# A nanobody on the helical face of a YCII-related protein

The nanobody covered a largely nonpolar surface, made of a loop and the helical stretch after it, on a YCII-related domain-containing protein from *Duganella guangzhouensis*. Every structure and outcome here reflects a model's prediction of the interface, and none was measured in a laboratory.

Target: MTRVTFLARRSVMPTTKYVLFYKPDPAAFPKAGALFPSHVAHFSAFREQGRLISFGAFADLVGHGSMGIFPSKADAEEFVKNDPFVKEGIVATHEIREWTDSVG

Starting nanobody: QVQLQESGGGLVQPGGSLRLSCAASGSTFGIVIMGWYRQAPGKQRELVAAITDTGNTDYADSVKGRFTISRDNAKNTVYLQMNSLKPEDTAVYYCTAVNLRDVEQYWGQGTQVTVSS

Modelled complex:
């Protein structure tokens, strides 16, 4: 009992991460299809370089947007700066919040 | 995998109308944008109209007021009603779909629309 519980709970350390929230412009979002391959290439390159932990869309994408999790604020800021969806106005606004990942 | 099948193209006189349809089949859960692009000979492929799964639309300036895009989410089908057609609308029209579940964009084989006397 105690041994199994102890092993299950010691595998993680809290870390600091940065969460990027995208809010799309609903009027511009139908145009995202033309830019989708370049957007995928953008986040795939960041992930391959270890500069992006996770990226995805909320269920109501147009209404609730998408988010990404980054290991540093600089990575999140550069991601936004160079994202085709930001450059071409698919994303209306963004926000980066510091986040303590309690599980690692 | 998503397959897109266009229909409704053909020859029409200036001022006439056509309705294009595009049915998506296969693994269609996750399709969030469907739309139409067109390519005339010697020109780049250009957006005509697009619609999201929640009904937001966008149109090329050259077709606003003449073309209407609509979508039946239950059938995974998009329609393009083309009214007041002009010779400049002559092109191959391609259906596209963006699927977030497999992170892919799909294209149909295209359907010819010809507007000529």
């Amino acid at each position: 009992m105690t041994r199994v519980t102890f092993l299950a709970r010691r595998s993680v350390m809290p870390t600091t991460k940065y969460v990027l929230f995208y809010k799309p412009d609903p009027a511009a979002f139908p145009k995202a299809g033309a830019l989708f391959p370049s957007h995928v290439a953008h986040f795939s390159a960041f992930r391959e370089q270890g500069r992006l932990i996770s990226f995805g869309a909320f269920a109501d994408l147009v209404g609730h947007g998408s988010m990404g999790i980054f290991p540093s604020k600089a990575d999140a800021e550069e991601f936004v700066k160079n994202d085709p969806f930001v450059k071409e106005g698919i994303v209306a606004t963004h926000e980066i919040r510091e986040w303590t990942d309690s599980v690692g | 995998q998503v397959q897109l099948q266009e229909s409704g193209g053909g020859l029409v006189q200036p001022g006439g109308s056509l309705r294009l349809s595009c049915a998506a089949s296969g693994s269609t859960f996750g399709i969030v944008i469907m739309g139409w692009y067109r390519q005339a000979p010697g020109k780049q492929r250009e957006l005509v109209a697009a619609i999201t799964d929640t009904g937001n639309t966008d149109y090329a300036d050259s077709v606003k007021g003449r073309f209407t895009i609509s979508r039946d989410n239950a059938k995974n089908t998009v329609y393009l009603q083309m009214n007041s057609l002009k010779p400049e609308d002559t092109a191959v029209y391609y259906c596209t779909a963006v699927n977030l579940r497999d992170v892919e964009q799909y294209w149909g084989q295209g359907t010819q629309v010809t507007v000529s006397s």

Residues are numbered sequentially along each chain, without an antibody numbering scheme.

At the start, the binder's CDR2 gathered around target P26, F29, P30 and K31, and I33 of CDR1 touched target F29 and A32. In CDR3, V98, L100 and V103 lay against target F36. Binder Y37 and Q105 hydrogen-bonded to the backbone of target A34 and G33, respectively. Each trial altered the best design so far, called the working design, and was compared with it.

## CDR3 at target F36 and CDR2 at target P30

Trial 1 made V98P in CDR3, which seemed to hurt predicted binding. Proline touched target F36 as valine had, and binder Q105 even gained a contact with target P37, so the contacts did not explain the loss. Proline lacks a backbone NH and may have strained the base of the loop.

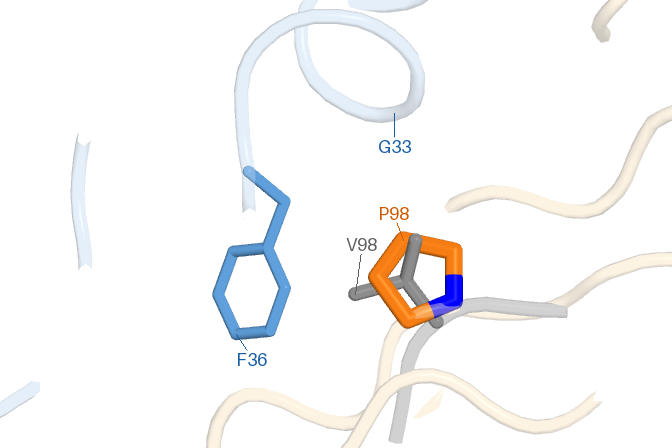
V98P beside target G33 and F36, with the old side chain gray, the new one orange and target residues blue. The close-ups each come from a single predicted structure, whose polar contacts are dashed; some don't hold up in repeat predictions, and the text doesn't count them.

Trial 2 combined N56D and T57L in CDR2, and we would expect this variant to bind more weakly than the working design. Aspartate kept asparagine's contacts with target P26 and P30, while leucine, like threonine, only grazed target A27 and P30. A charge beside nonpolar rings could have been costly, but this trial alone could not separate the changes.

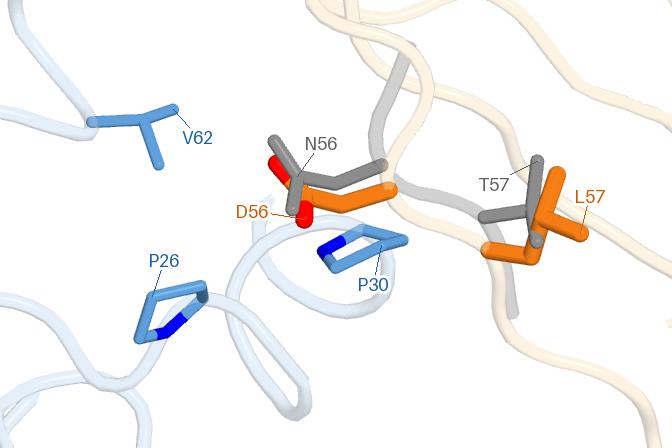
N56D and T57L with target P26, P30 and V62.

Trial 3 paired T52E in CDR2 with V98M in CDR3, and the variant was predicted to perform far worse than the working design. Binder T52 had rested on target F29 and P30, and V98 on target F36; afterward, the binder could not be placed reliably. Burying a carboxylate was a plausible problem, although the longer methionine may also have contributed.

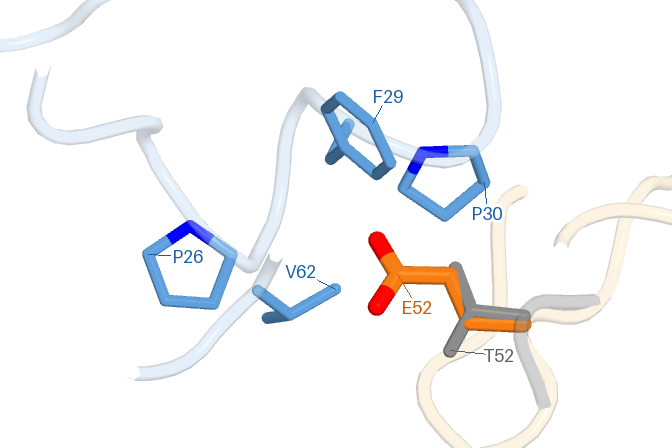
T52E, with the variant laid onto the earlier pose, near target P26, F29, P30 and V62.

In trial 4, the model estimated that N56R greatly diminished binding. Asparagine had fitted against target P26 and P30, whereas arginine left the binding orientation uncertain. Its long, charged side chain probably suited this proline-lined edge poorly.

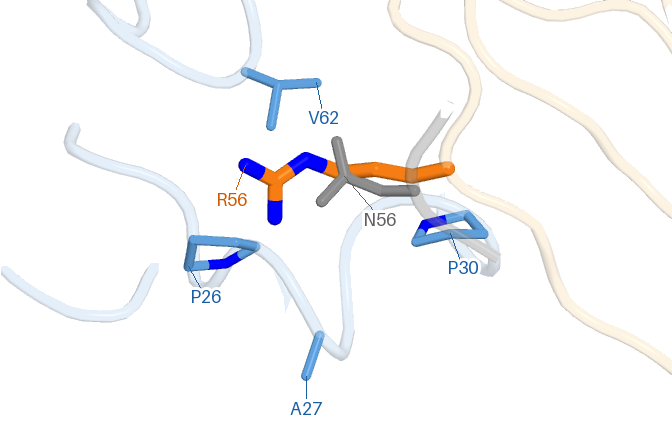
N56R with target P26, A27, P30 and V62.

Trial 5 tested N56D alone, and it appeared to hurt computed binding. Of asparagine's two contacts, aspartate retained target P26 and lost P30. Since the side chains are nearly the same size, charge or altered hydrogen bonding was the likelier cause. This change could thus have accounted for trial 2 without any harm from T57L.

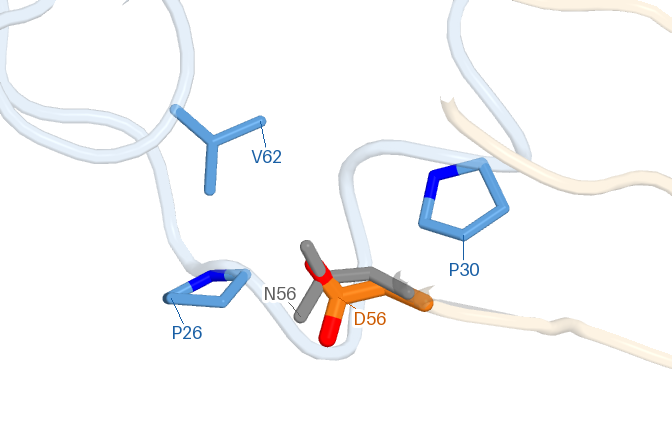
N56D with target P26, P30 and V62.

## The residues around target F29 to G33

For trial 6, with D58L in CDR2 and Q105Y in CDR3, the expected binding was much weaker than the working design's. Binder D58 had touched target P30 and K31, and Q105 had hydrogen-bonded to the backbone of target G33. With both replaced, no dependable complex emerged. Either the lost polar groups or tyrosine's bulk could have been responsible.

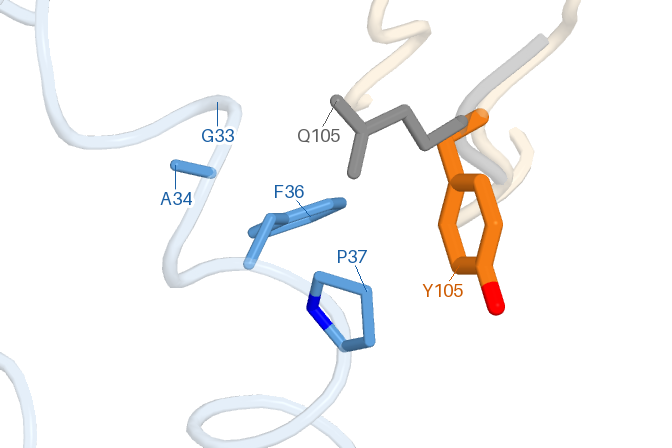
Q105Y with target G33, A34, F36 and P37.

Trial 7 joined I33L in CDR1 with Q105G in CDR3, and the modelled variant fared far worse against the target. Binder I33 had met target F29 and A32, and Q105 had sat on target G33, but the variant had no trustworthy placement. Leucine moved a branch point, and glycine removed a hydrogen-bonding side chain altogether. Neither could be blamed alone.

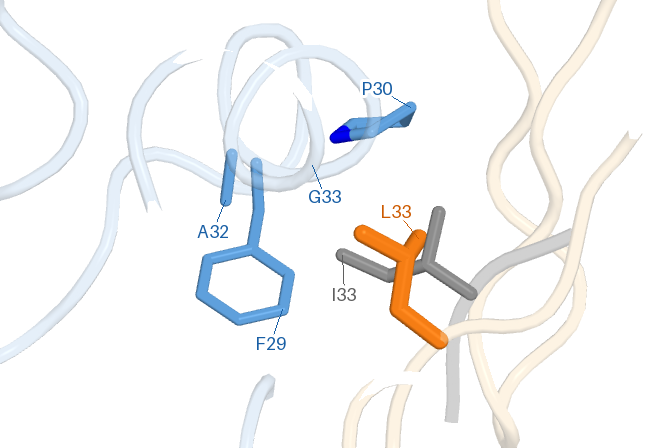
I33L with target F29, P30, A32 and G33.

In trial 8, I33Q was estimated to reduce binding sharply. Isoleucine's contacts with target F29 and A32 gave way to an unresolved interface. This single change suggested that the spot favored isoleucine's compact, branched hydrocarbon over a flexible polar amide. None of the changes so far was carried forward.

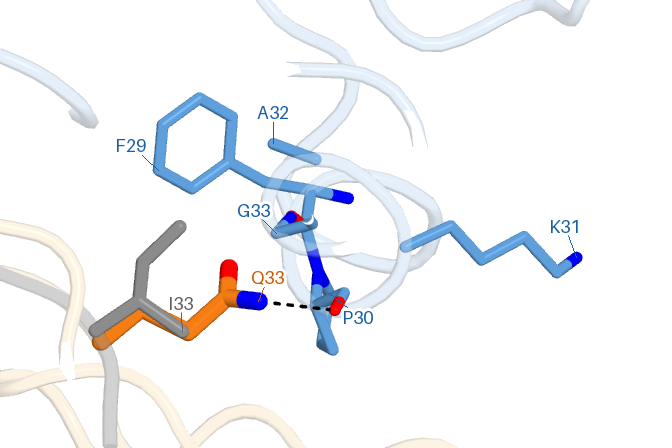
I33Q with target F29, P30, K31, A32 and G33.

## The CDR2 strands and the base of CDR3

Trial 9 brought together T57Y in CDR2 and V98I in CDR3, and the pair seemed to help predicted binding. Isoleucine kept valine's contact with target F36 and also reached target G33, although binder I33 lost target A32. Tyrosine only brushed target A27 and P30, as threonine had. An extra carbon filling space beside a glycine was an attractive explanation, but neither change was tested alone. Both entered the working design.

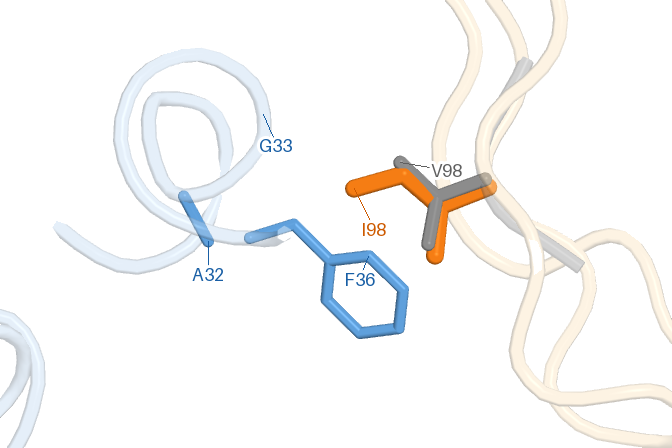
V98I with target A32, G33 and F36.

With I51M in CDR2, trial 10 gave a variant we would expect to bind on par with the working design. Both residues had only marginal contact with target P30, and binder L100 lost target L61 at no evident cost. Position 51 usually faces a nanobody's core, which may explain the indifference. I51 was retained.

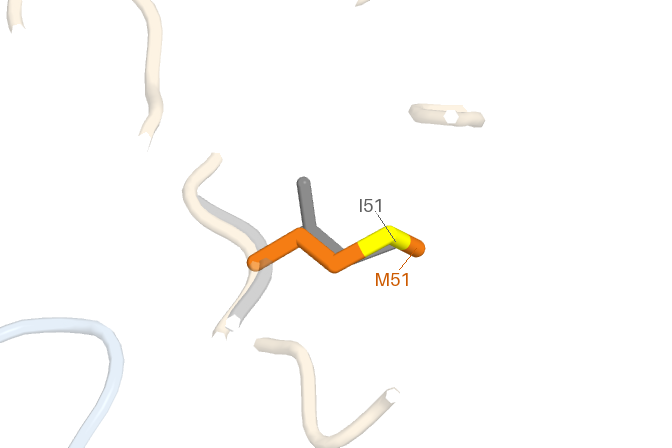
I51M, with no target residue close enough to be drawn.

Trial 11 made D58N in CDR2, and this variant was predicted to outperform the working design. Aspartate had by then touched only target P30. Asparagine kept that contact, reached target K31 and hydrogen-bonded to the backbone of target A27. Elsewhere, binder Y37 gained target G33 and L100 lost target L61. Unlike a carboxylate, an amide can donate a hydrogen bond to a backbone carbonyl, which probably favored it here. D58N was carried forward.

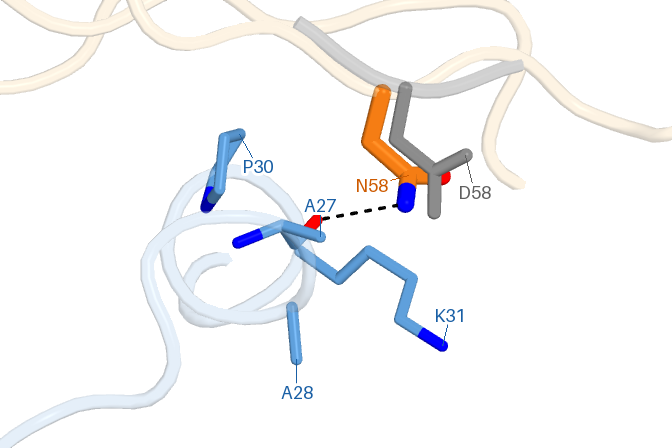
D58N with target A27, A28, P30 and K31.

## CDR2 among target P26, F29, P30 and V62

In trial 12, the model estimated that T52S severely weakened binding. Threonine had lain against target P30 and V62 in the working design, but with serine the binder found no convincing position. Serine keeps the hydroxyl and lacks only a methyl group, so nonpolar bulk appeared to matter here.

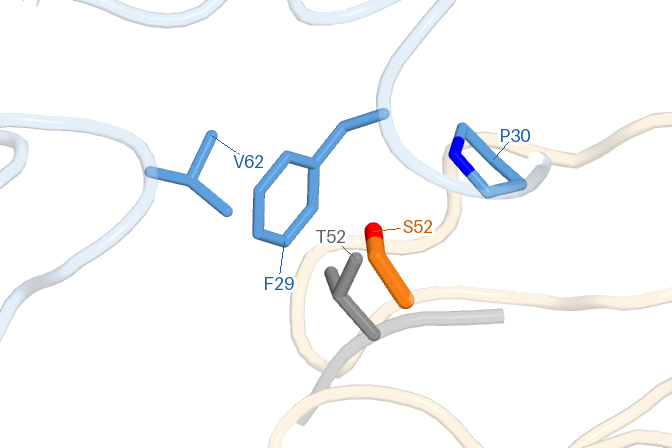
T52S with target F29, P30 and V62.

Trial 13 made I51L, which seemed to make no real difference to predicted binding. Leucine skimmed target P30 just as isoleucine had. As with methionine, exchanging hydrophobic side chains at the margin of the interface had little effect, and I51 stayed.

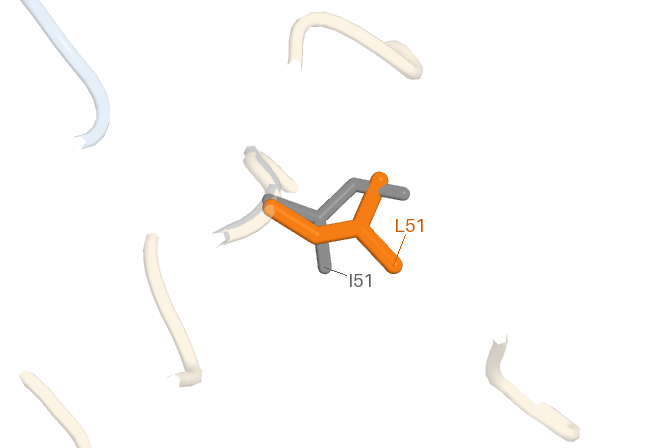
I51L, with no target residue near enough to be shown.

For the N56I variant of trial 14, expected binding was weaker than the working design's. Asparagine had touched target P26, while isoleucine touched target V62 instead. A hydrophobic replacement had now joined the acidic and basic ones in doing worse, suggesting that the small neutral amide suited this edge or the shape of CDR2. N56 stayed.

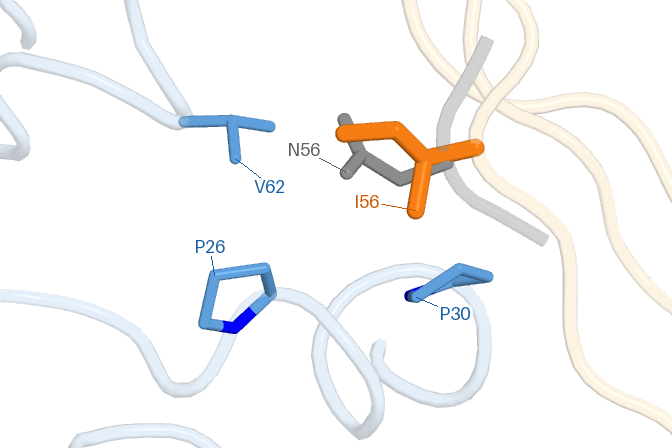
N56I with target P26, P30 and V62.

Trial 15 introduced T52L, and the modelled variant performed better against the target than the working design. Threonine had touched target P30 and V62; leucine kept P30 and exchanged V62 for the ring of F29. A larger hydrocarbon probably filled this nonpolar hollow more fully, consistent with the loss seen for serine. T52L joined the working design.

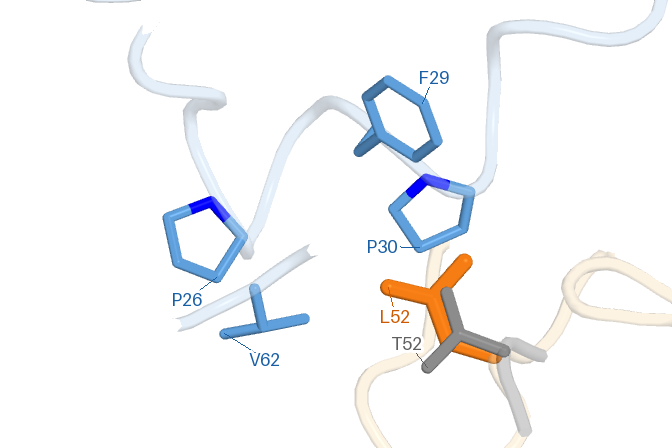
T52L with target P26, F29, P30 and V62.

## The aromatic patches at target F29 and F36

In trial 16, I33L in CDR1 and N56F in CDR2 were together estimated to diminish binding greatly. Binder I33 had touched target F29, but leucine lay against target F36 and V40. Phenylalanine made no consistent contact, whereas N56 had touched target P26. The binder had apparently shifted on the surface, and either change could have displaced it. Both were dropped.

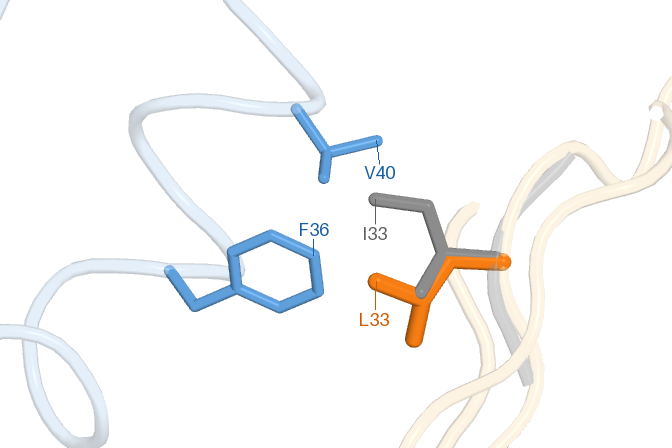
I33L, with the old binder laid onto the new pose, beside target F36 and V40.

Trial 17 combined L52V in CDR2 with V103F in CDR3, and the pair seemed to hurt predicted binding badly. Valine still touched target F29 and P30, and phenylalanine kept V103's contacts with target F36 and F43. Only binder Y37 lost a partner, target G33, which hardly explained so large a drop. Valine may have underfilled its site, or phenylalanine crowded its own. Neither was kept.

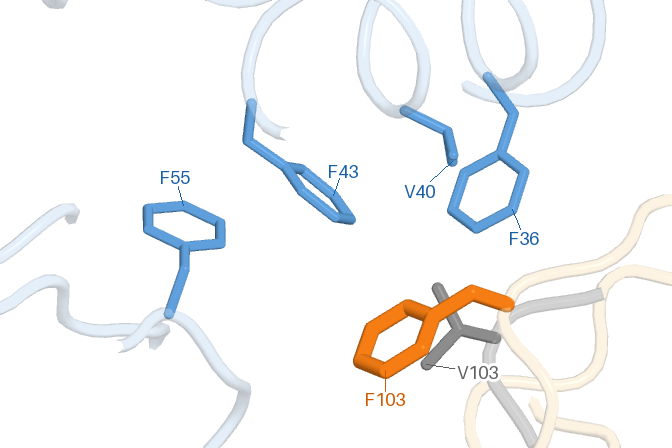
V103F with target F36, V40, F43 and F55.

## The whole interface

The best design overall came from trial 15 and carried T52L, T57Y, D58N and V98I. It was predicted to bind far better than the starting nanobody, with a confidently modelled interface.

Final nanobody: QVQLQESGGGLVQPGGSLRLSCAASGSTFGIVIMGWYRQAPGKQRELVAAILDTGNYNYADSVKGRFTISRDNAKNTVYLQMNSLKPEDTAVYYCTAINLRDVEQYWGQGTQVTVSS

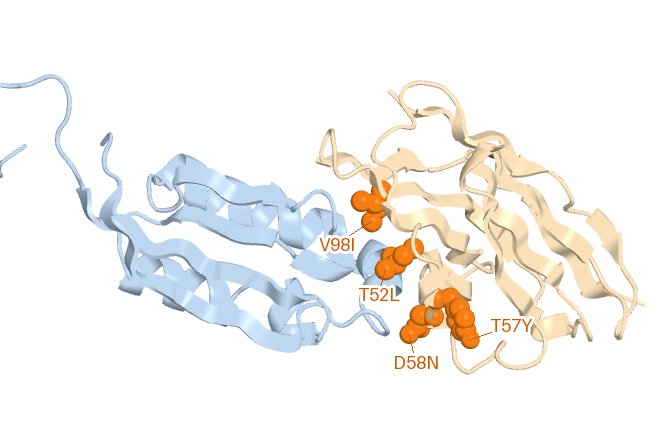
The final complex, with the target pale blue, the binder pale orange and side chains that differ from the start as orange spheres.

## What the target asks of a binder

Around target F29 and P30, the predictions favored well-fitted aliphatic side chains: leucine at binder position 52 and isoleucine at 33. Serine at 52 and glutamine at 33 were the clearest things to avoid. Glutamate or valine at 52 and leucine at 33 also fared badly, though only in pairs.

Along the loop holding target P26 and A27, they favored small neutral amides. Binder N58 supplied a hydrogen bond to the target backbone, and N56 did better than aspartate, arginine or isoleucine. Position 51 tolerated other hydrophobic residues without gain.

At target F36, the favored arrangement was the aliphatic cluster of binder I98, L100 and V103, with proline disfavored at 98. The benefit of I98 could not be separated from that of Y57, and phenylalanine at 103 was suspect only as part of a pair.

Finally, the favored design kept the hydrogen bonds from binder Y37 and Q105 to the backbone of target A34 and G33. Y37 was never varied, and Q105 was replaced only in pairs, both predicted to bind far worse. Overall, the predictions favored snug hydrocarbons against the target's rings and neutral hydrogen-bonding groups along its exposed backbone.